The target is a response regulatory domain-containing protein from Sphingobacteriaceae, or possibly one domain of it. The site spans helical surfaces, a strand and nearby loops, mixing hydrophobic side chains with charged ones.

Target sequence: MQKISILAVGTNEKIMATILRLINQNPQWQGDIALSSETARALLLSANYNLILLGSGSDESKIRLILKDLGQNIPVVLHYGGGSGLLLCEINEALKPSSI

The binder is a nanobody, starting from this sequence: QVQLVESGGGLVQAGGSLRLSCAVSGRTFNIDATGWFRQAPGKEREFVATISVSDGSTLYADSVKGRFTISRDTAKNMVFLQMNSLKIEDTALYYCAVKLLGSSYSGTDPDGYFYWGQGTQVTVSS

A model of the two together, with the target as the first chain:
Amino acid sequence: MQKISILAVGTNEKIMATILRLINQNPQWQGDIALSSETARALLLSANYNLILLGSGSDESKIRLILKDLGQNIPVVLHYGGGSGLLLCEINEALKPSSI
Amino acid sequence: QVQLVESGGGLVQAGGSLRLSCAVSGRTFNIDATGWFRQAPGKEREFVATISVSDGSTLYADSVKGRFTISRDTAKNMVFLQMNSLKIEDTALYYCAVKLLGSSYSGTDPDGYFYWGQGTQVTVSS
């Protein structure tokens, strides 16, 4: 079973390091960090992701434009703060398959 | 994901030498620098040396300058720490770590390093 790949984008390095640690604590998940939209584009070109997580300092409209330009349909989650439980809930909700 | 594996630690007499290796794998194109840090028992982790990916420039902690040399083999994705003239106070667990492109932290600040190895023990005996 392949791990779920999550790309986290943001400019607050302490918050992004915490996010990476929380993602990697789940053995079913693996994370990459981009500290800019330019790095995020490069990572999206070189790897497949199941979810994009936008944190503090990220540019949502630029990331969505990058996804459109690359023809990629990846769920985008905004993480506005809160504890690790909220982050994990946001990730799990975004990864759910569509329900009828 | 970037993964780091350190090797080359061991027991050595004061005045001796060791060479540590760090194998860096995964998505290496978003790396700004690779650094070495160390932690002695009961102490905070401290900066040892760092090497920039872009121009190969190096920085050293004052306590190791002139004795330690950081280098890299870009073809093999390896970073090395040559440690000469070892002292008892160099005894520590040595970590390699990676700083990402776009980080605003200094290359000497461990808070700017996102991926860390498990460490390799260096023990210097009198």

Numbering runs sequentially along each chain rather than by an antibody scheme. All structures and outcomes are computed estimates of how the proteins fit, untested by experiment. Each candidate is made from, and compared with, the best design so far, called the reference.

Initially, the binder's CDR1 loop lies against target Asp32, Ile33 and the helix around Leu43. Its CDR3 covers target Glu13, Lys14 and a hydrophobic patch formed by Met16, Ala17, Leu20, Ile33 and Leu35. Below, residues belong to the binder unless marked as the target's.

## Candidate 1

Swapping Tyr105 to Glu, Gly112 to Ser and Phe114 to His lowers predicted affinity. No reliable binding pose emerges. In the reference, Phe114 covers the hydrophobic patch and Tyr105 rests against target Glu13. A more polar ring on the patch or an acid beside an acid could each hurt.

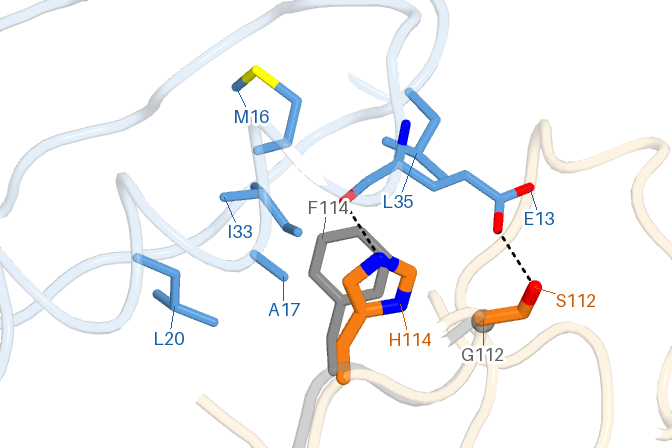
Phe114 to His and Gly112 to Ser near target Glu13, Ala17 and Ile33, with old side chains gray, new ones orange and target residues blue. Here and below, any dashes link polar atoms that lie close in one sampled model; the text counts only contacts that most of the models share.

## Candidate 2

With Arg27 to Tyr, Tyr105 to Ser and Phe114 to Val, predicted affinity is higher. In CDR1, position 27 gives up its salt bridge to target Asp32 but extends its packing to target Ser46 and Ala47. Both smaller CDR3 residues touch less, while Leu100 gains target Leu35 and Leu101 gains target Thr39, suggesting that the loop settles differently. No single swap can take the credit, and all three carry forward.

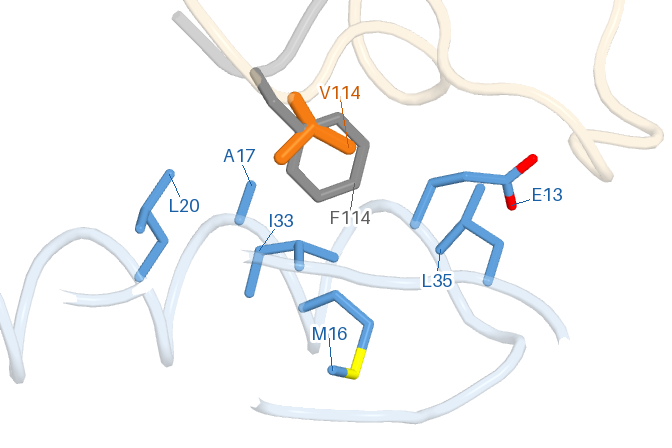
Phe114 to Val beside target Glu13, Ala17, Leu20 and Ile33.

## Candidate 3

Tyr27 to Arg, Asn30 to Val and Val114 to Ala give much lower predicted affinity. The binder cannot be placed confidently. The swaps remove the ring lying on target Leu43 and the amide bonded to target Ile33's backbone, and alanine may be too short to cover the patch. Their effects cannot be separated.

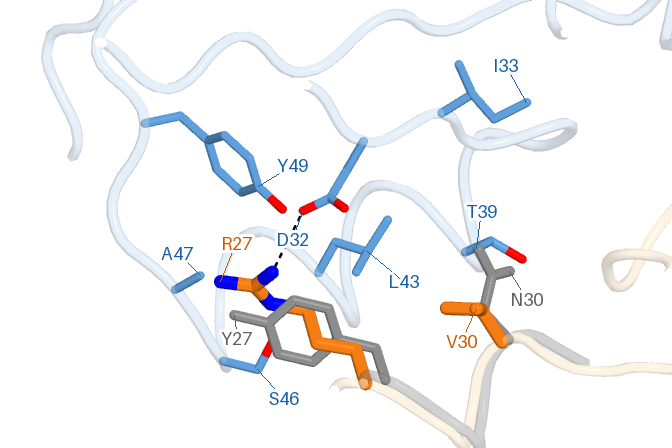
Tyr27 to Arg and Asn30 to Val near target Asp32, Ile33 and Leu43.

## Candidate 4

Ser103 to Gly, alone, makes predicted affinity much higher. Serine hydrogen-bonds to target Glu13, whereas glycine only grazes it, and Lys99 now forms a salt bridge with that glutamate. Removing the side chain may give CDR3 the room or flexibility to pair these charges, so losing a hydrogen bond can be a good trade. This becomes the reference.

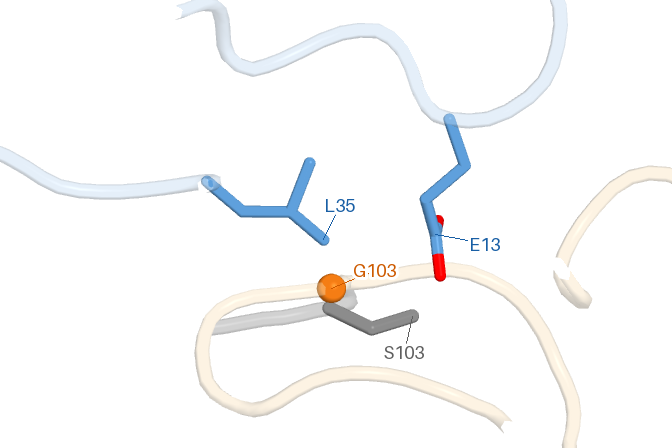
Ser103 to Gly beside target Glu13 and Leu35.

## Candidate 5

After Tyr113 to His, Val114 to Tyr and Tyr115 to Phe, predicted affinity is far lower. The pose is uncertain. In the reference, Tyr115 lies on target Leu20 and hydrogen-bonds to target Ile33's backbone. Phenylalanine lacks its hydroxyl, and tyrosine at 114 may push a polar group into the hydrophobic patch.

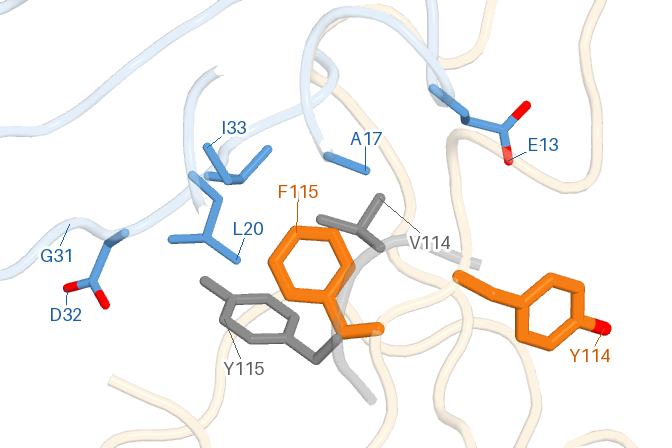
Tyr115 to Phe and Val114 to Tyr, overlaid on the reference pose, near target Ala17, Leu20 and Ile33.

## Candidate 6

The single swap Gly102 to Ser sharply lowers predicted affinity. Serine packs against target Leu35, which glycine only brushes, so the contacts do not explain the loss.

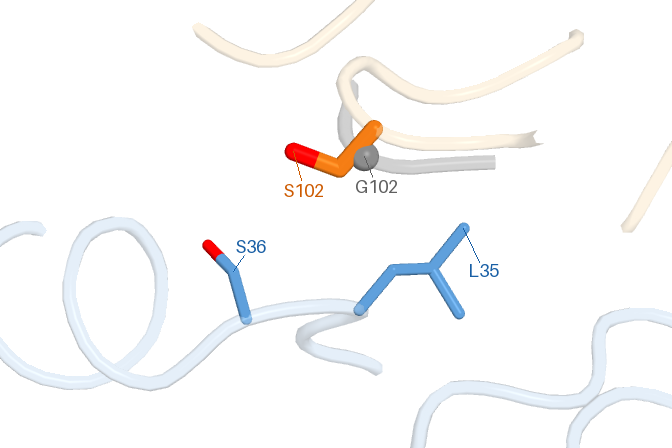
Gly102 to Ser beside target Leu35 and Ser36.

## Candidate 7

Tyr27 to Lys, Ser104 to Arg and Val114 to Ile leave predicted affinity about unchanged. Lys27 trades packing on target Ser46 and Ala47 for a salt bridge to target Asp32. Arg104 keeps the hydrogen bond to target Glu13, which uses the binder's backbone, and Ile114 adds packing on that glutamate. Gains and losses may cancel, and the reference stays.

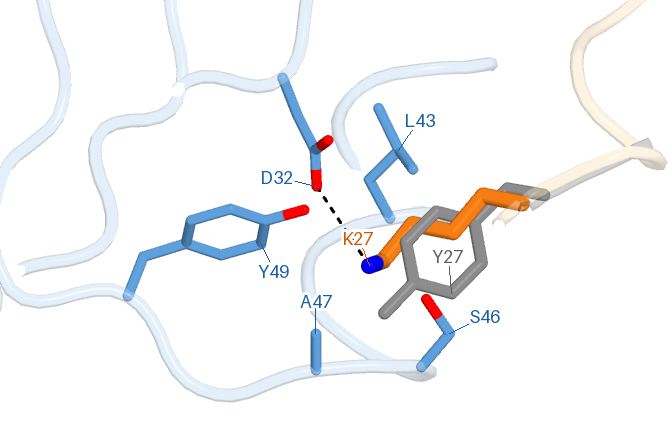
Tyr27 to Lys near target Asp32, Leu43, Ser46 and Ala47.

## Candidate 8

When the only swap is Tyr115 to Lys, predicted affinity is much lower. Lysine still reaches target Leu20, but the hydrogen bond to target Ile33's backbone disappears, as does Val114's packing on that residue. Tyrosine probably suits this spot because its rigid ring both packs and holds a hydroxyl toward the strand.

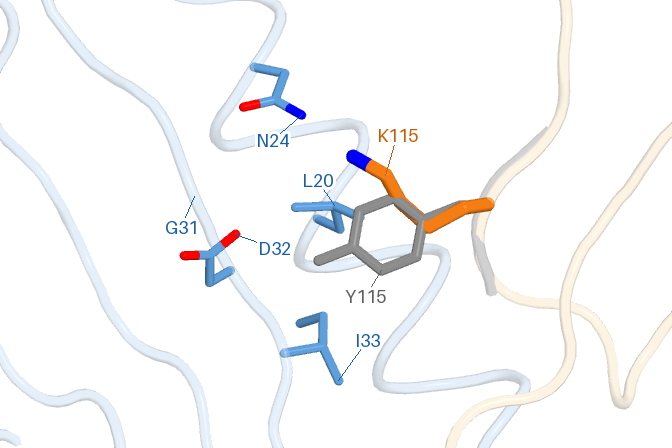
Tyr115 to Lys near target Leu20, Gly31 and Ile33.

## Candidate 9

Gly103 to Met sends predicted affinity far lower. No dependable pose is found. Glycine sits close to target Glu13 and Leu35, where a long side chain may crowd the interface or distort the loop.

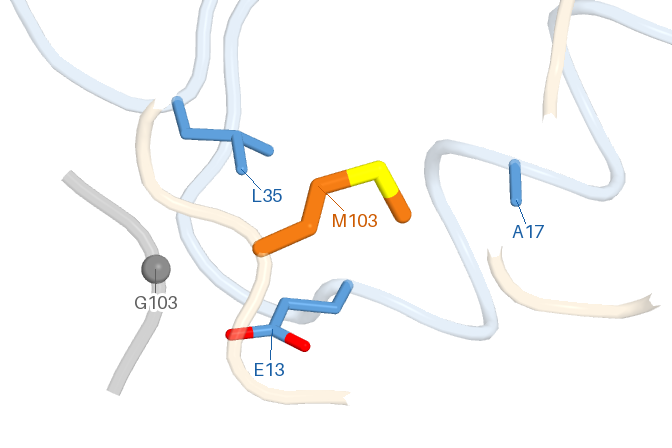
Gly103 to Met near target Glu13, Ala17 and Leu35.

## Candidate 10

Together, Leu100 to Glu, Leu101 to Pro and Tyr115 to Phe lower predicted affinity greatly. Without a trustworthy pose, each is suspect. Glutamate brings charge to where leucine meets target Ile33 and Leu35, proline constrains the loop near target Thr39, and phenylalanine again removes the hydroxyl at 115.

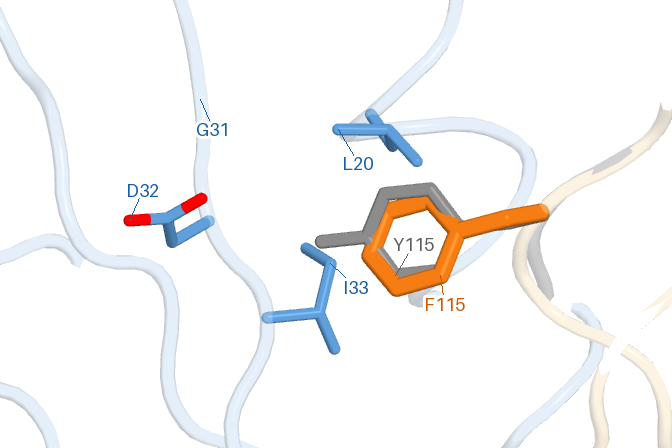
Tyr115 to Phe, overlaid on the reference pose, near target Leu20 and Ile33.

## Candidate 11

With Gly103 to Tyr, predicted affinity is much lower. As with methionine, the binder finds no clear placement. Serine, methionine and tyrosine all trail glycine, suggesting that this position needs either minimal bulk or glycine's unusual backbone freedom.

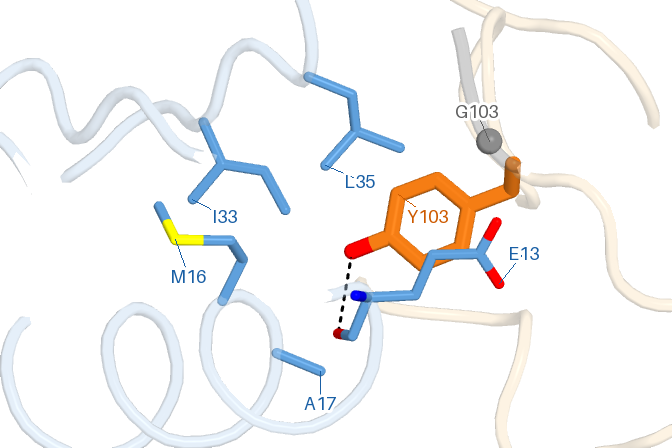
Gly103 to Tyr near target Glu13, Met16 and Leu35.

## Candidate 12

Swapping Tyr27 to Arg, Lys99 to Ala and Val114 to Phe leaves predicted affinity far lower. The pose is unresolved. Arg27 and Phe114 both contact the target in the starting design, which casts suspicion on losing Lys99's salt bridge to target Glu13, though that swap is not isolated.

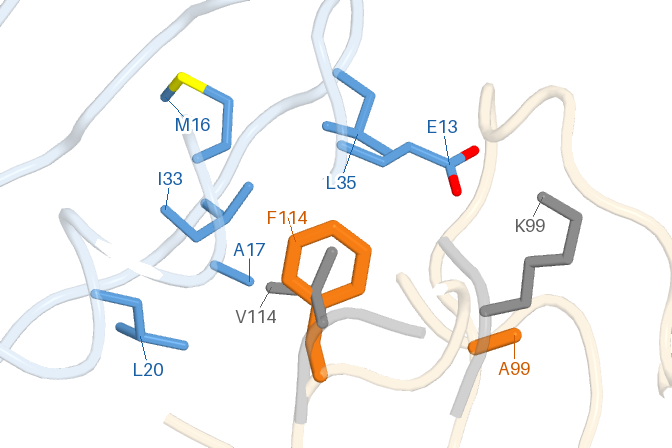
Val114 to Phe and Lys99 to Ala near target Glu13, Ala17 and Ile33.

## Candidate 13

Tyr27 to Trp, Gly103 to Arg and Gly112 to Ala yield much lower predicted affinity. All three add bulk, and no convincing complex results. Filling position 103 near target Glu13 is a plausible cause, given the single swaps there, but the others may contribute.

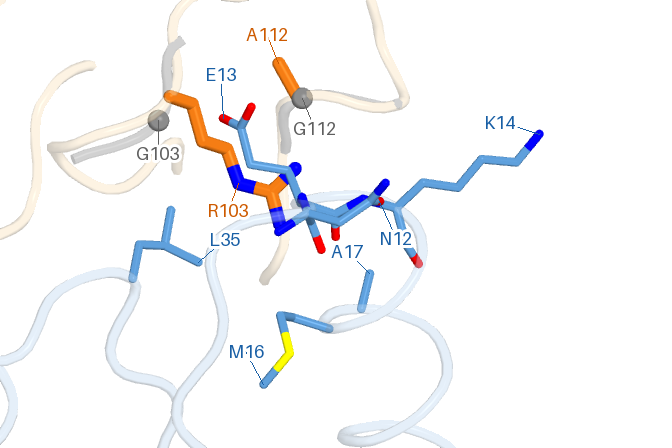
Gly103 to Arg and Gly112 to Ala, overlaid on the reference pose, near target Glu13, Lys14 and Leu35.

## Candidate 14

For Asn30 to Gln, Ser105 to Asp and Gly112 to Arg, predicted affinity holds roughly steady. Arg112 gains a salt bridge to target Glu13, while Asp105 loses serine's hydrogen bonds to it. Gln30 exchanges the bond to target Ile33's backbone for packing on target Leu43. These trades appear to balance, and none is kept.

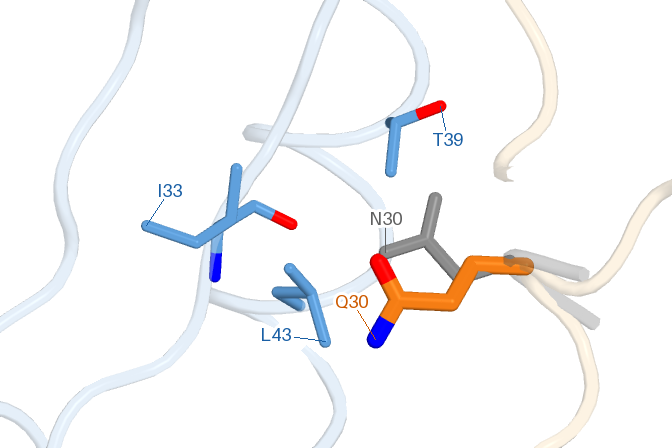
Asn30 to Gln near target Ile33, Thr39 and Leu43.

## Candidate 15

Lys99 to Ser, Leu100 to Arg and Asp111 to Arg drive predicted affinity far lower. The new pose is unreliable, but the old contacts suggest why. Target Glu13 and Lys14 lose their salt-bridge partners, Arg111 may repel that lysine, and Arg100 brings charge to a hydrophobic surface.

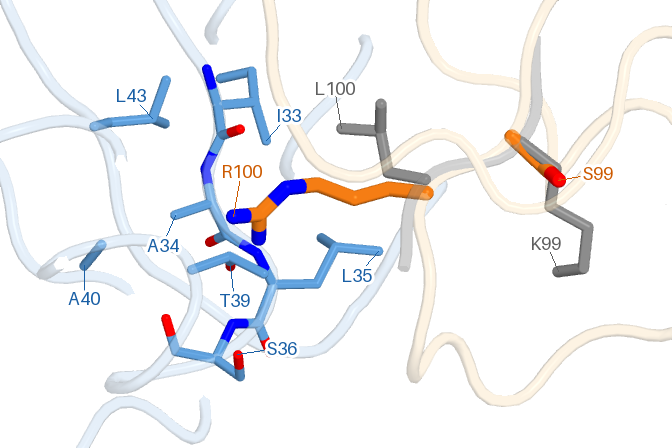
Leu100 to Arg and Lys99 to Ser, overlaid on the reference pose, near target Ile33, Leu35 and Thr39.

## Candidate 16

After Asn30 to Val, Gly102 to Ser and Val114 to Ile, predicted affinity is higher. Val30 replaces a hydrogen bond with packing on target Thr39 and Leu43, the longer Ile114 reaches target Glu13, and Phe29 regains target Ser46. Ser102 again meets target Leu35. Better hydrophobic fit may outweigh the lost contacts of Tyr27 with target Asp32 and Leu101 with target Thr39. Since Ser102 alone is harmful, its cost seems to be offset or altered by the accompanying swaps. All three carry forward.

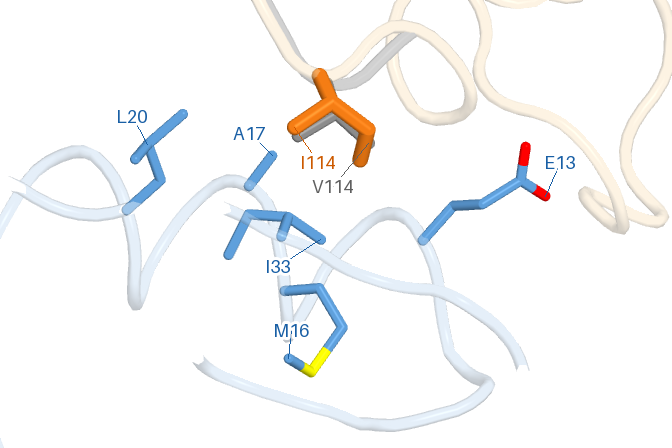
Val114 to Ile near target Glu13, Ala17 and Ile33.

## Candidate 17

Phe29 to Leu, Gly103 to Glu and Tyr115 to Gln make predicted affinity much lower. No pose can be trusted. The swaps remove aromatic rings that cover target Leu43 and Leu20 and put an acid near target Glu13, any of which could contribute.

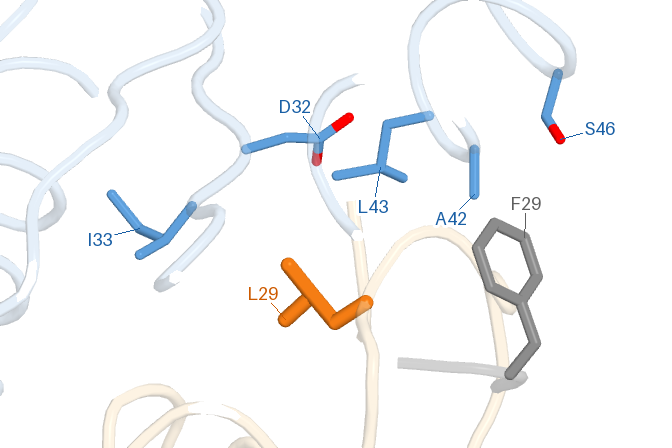
Phe29 to Leu, overlaid on the reference pose, near target Ala42, Leu43 and Ser46.

## What the target wants

Candidate 16 is the best overall, with a confidently modelled interface and much higher predicted affinity than the start. Its net swaps are Arg27 to Tyr, Asn30 to Val, Gly102 to Ser, Ser103 to Gly, Tyr105 to Ser and Phe114 to Ile.

Final sequence: QVQLVESGGGLVQAGGSLRLSCAVSGYTFVIDATGWFRQAPGKEREFVATISVSDGSTLYADSVKGRFTISRDTAKNMVFLQMNSLKIEDTALYYCAVKLLSGSSSGTDPDGYIYWGQGTQVTVSS

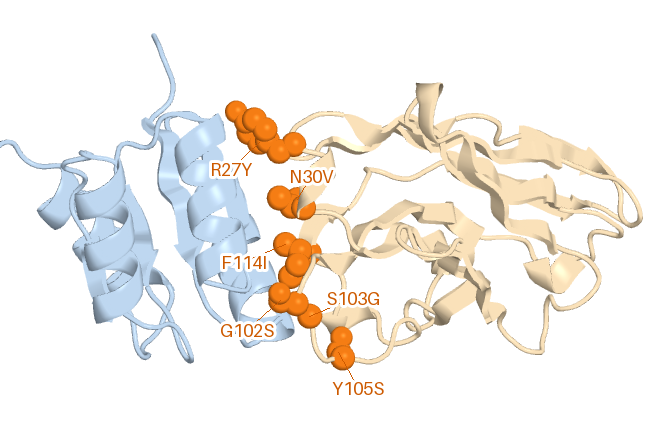
The final complex, with the target pale blue, the binder pale orange and side chains that differ from the start as orange spheres.

In CDR1, the predictions favor aromatic and hydrophobic side chains around target Leu43, supplied by Tyr27, Phe29 and Val30. In CDR3, they favor aliphatic residues at 100 and 114 against target Ile33, with complementary charges alongside: Lys99 for target Glu13 and Asp111 for target Lys14. Ser104 and Ser105 add hydrogen bonds to target Glu13. These preferences rest on modelled contacts and grouped swaps, so they remain tentative.

Single swaps give the clearest guidance, favoring glycine at 103 and tyrosine at 115, where it links target Leu20 to the strand backbone. The predictions argue against side chains at 103, serine at 102 on its own and, less directly, charge on the hydrophobic patch or removal of the CDR3 salt bridges.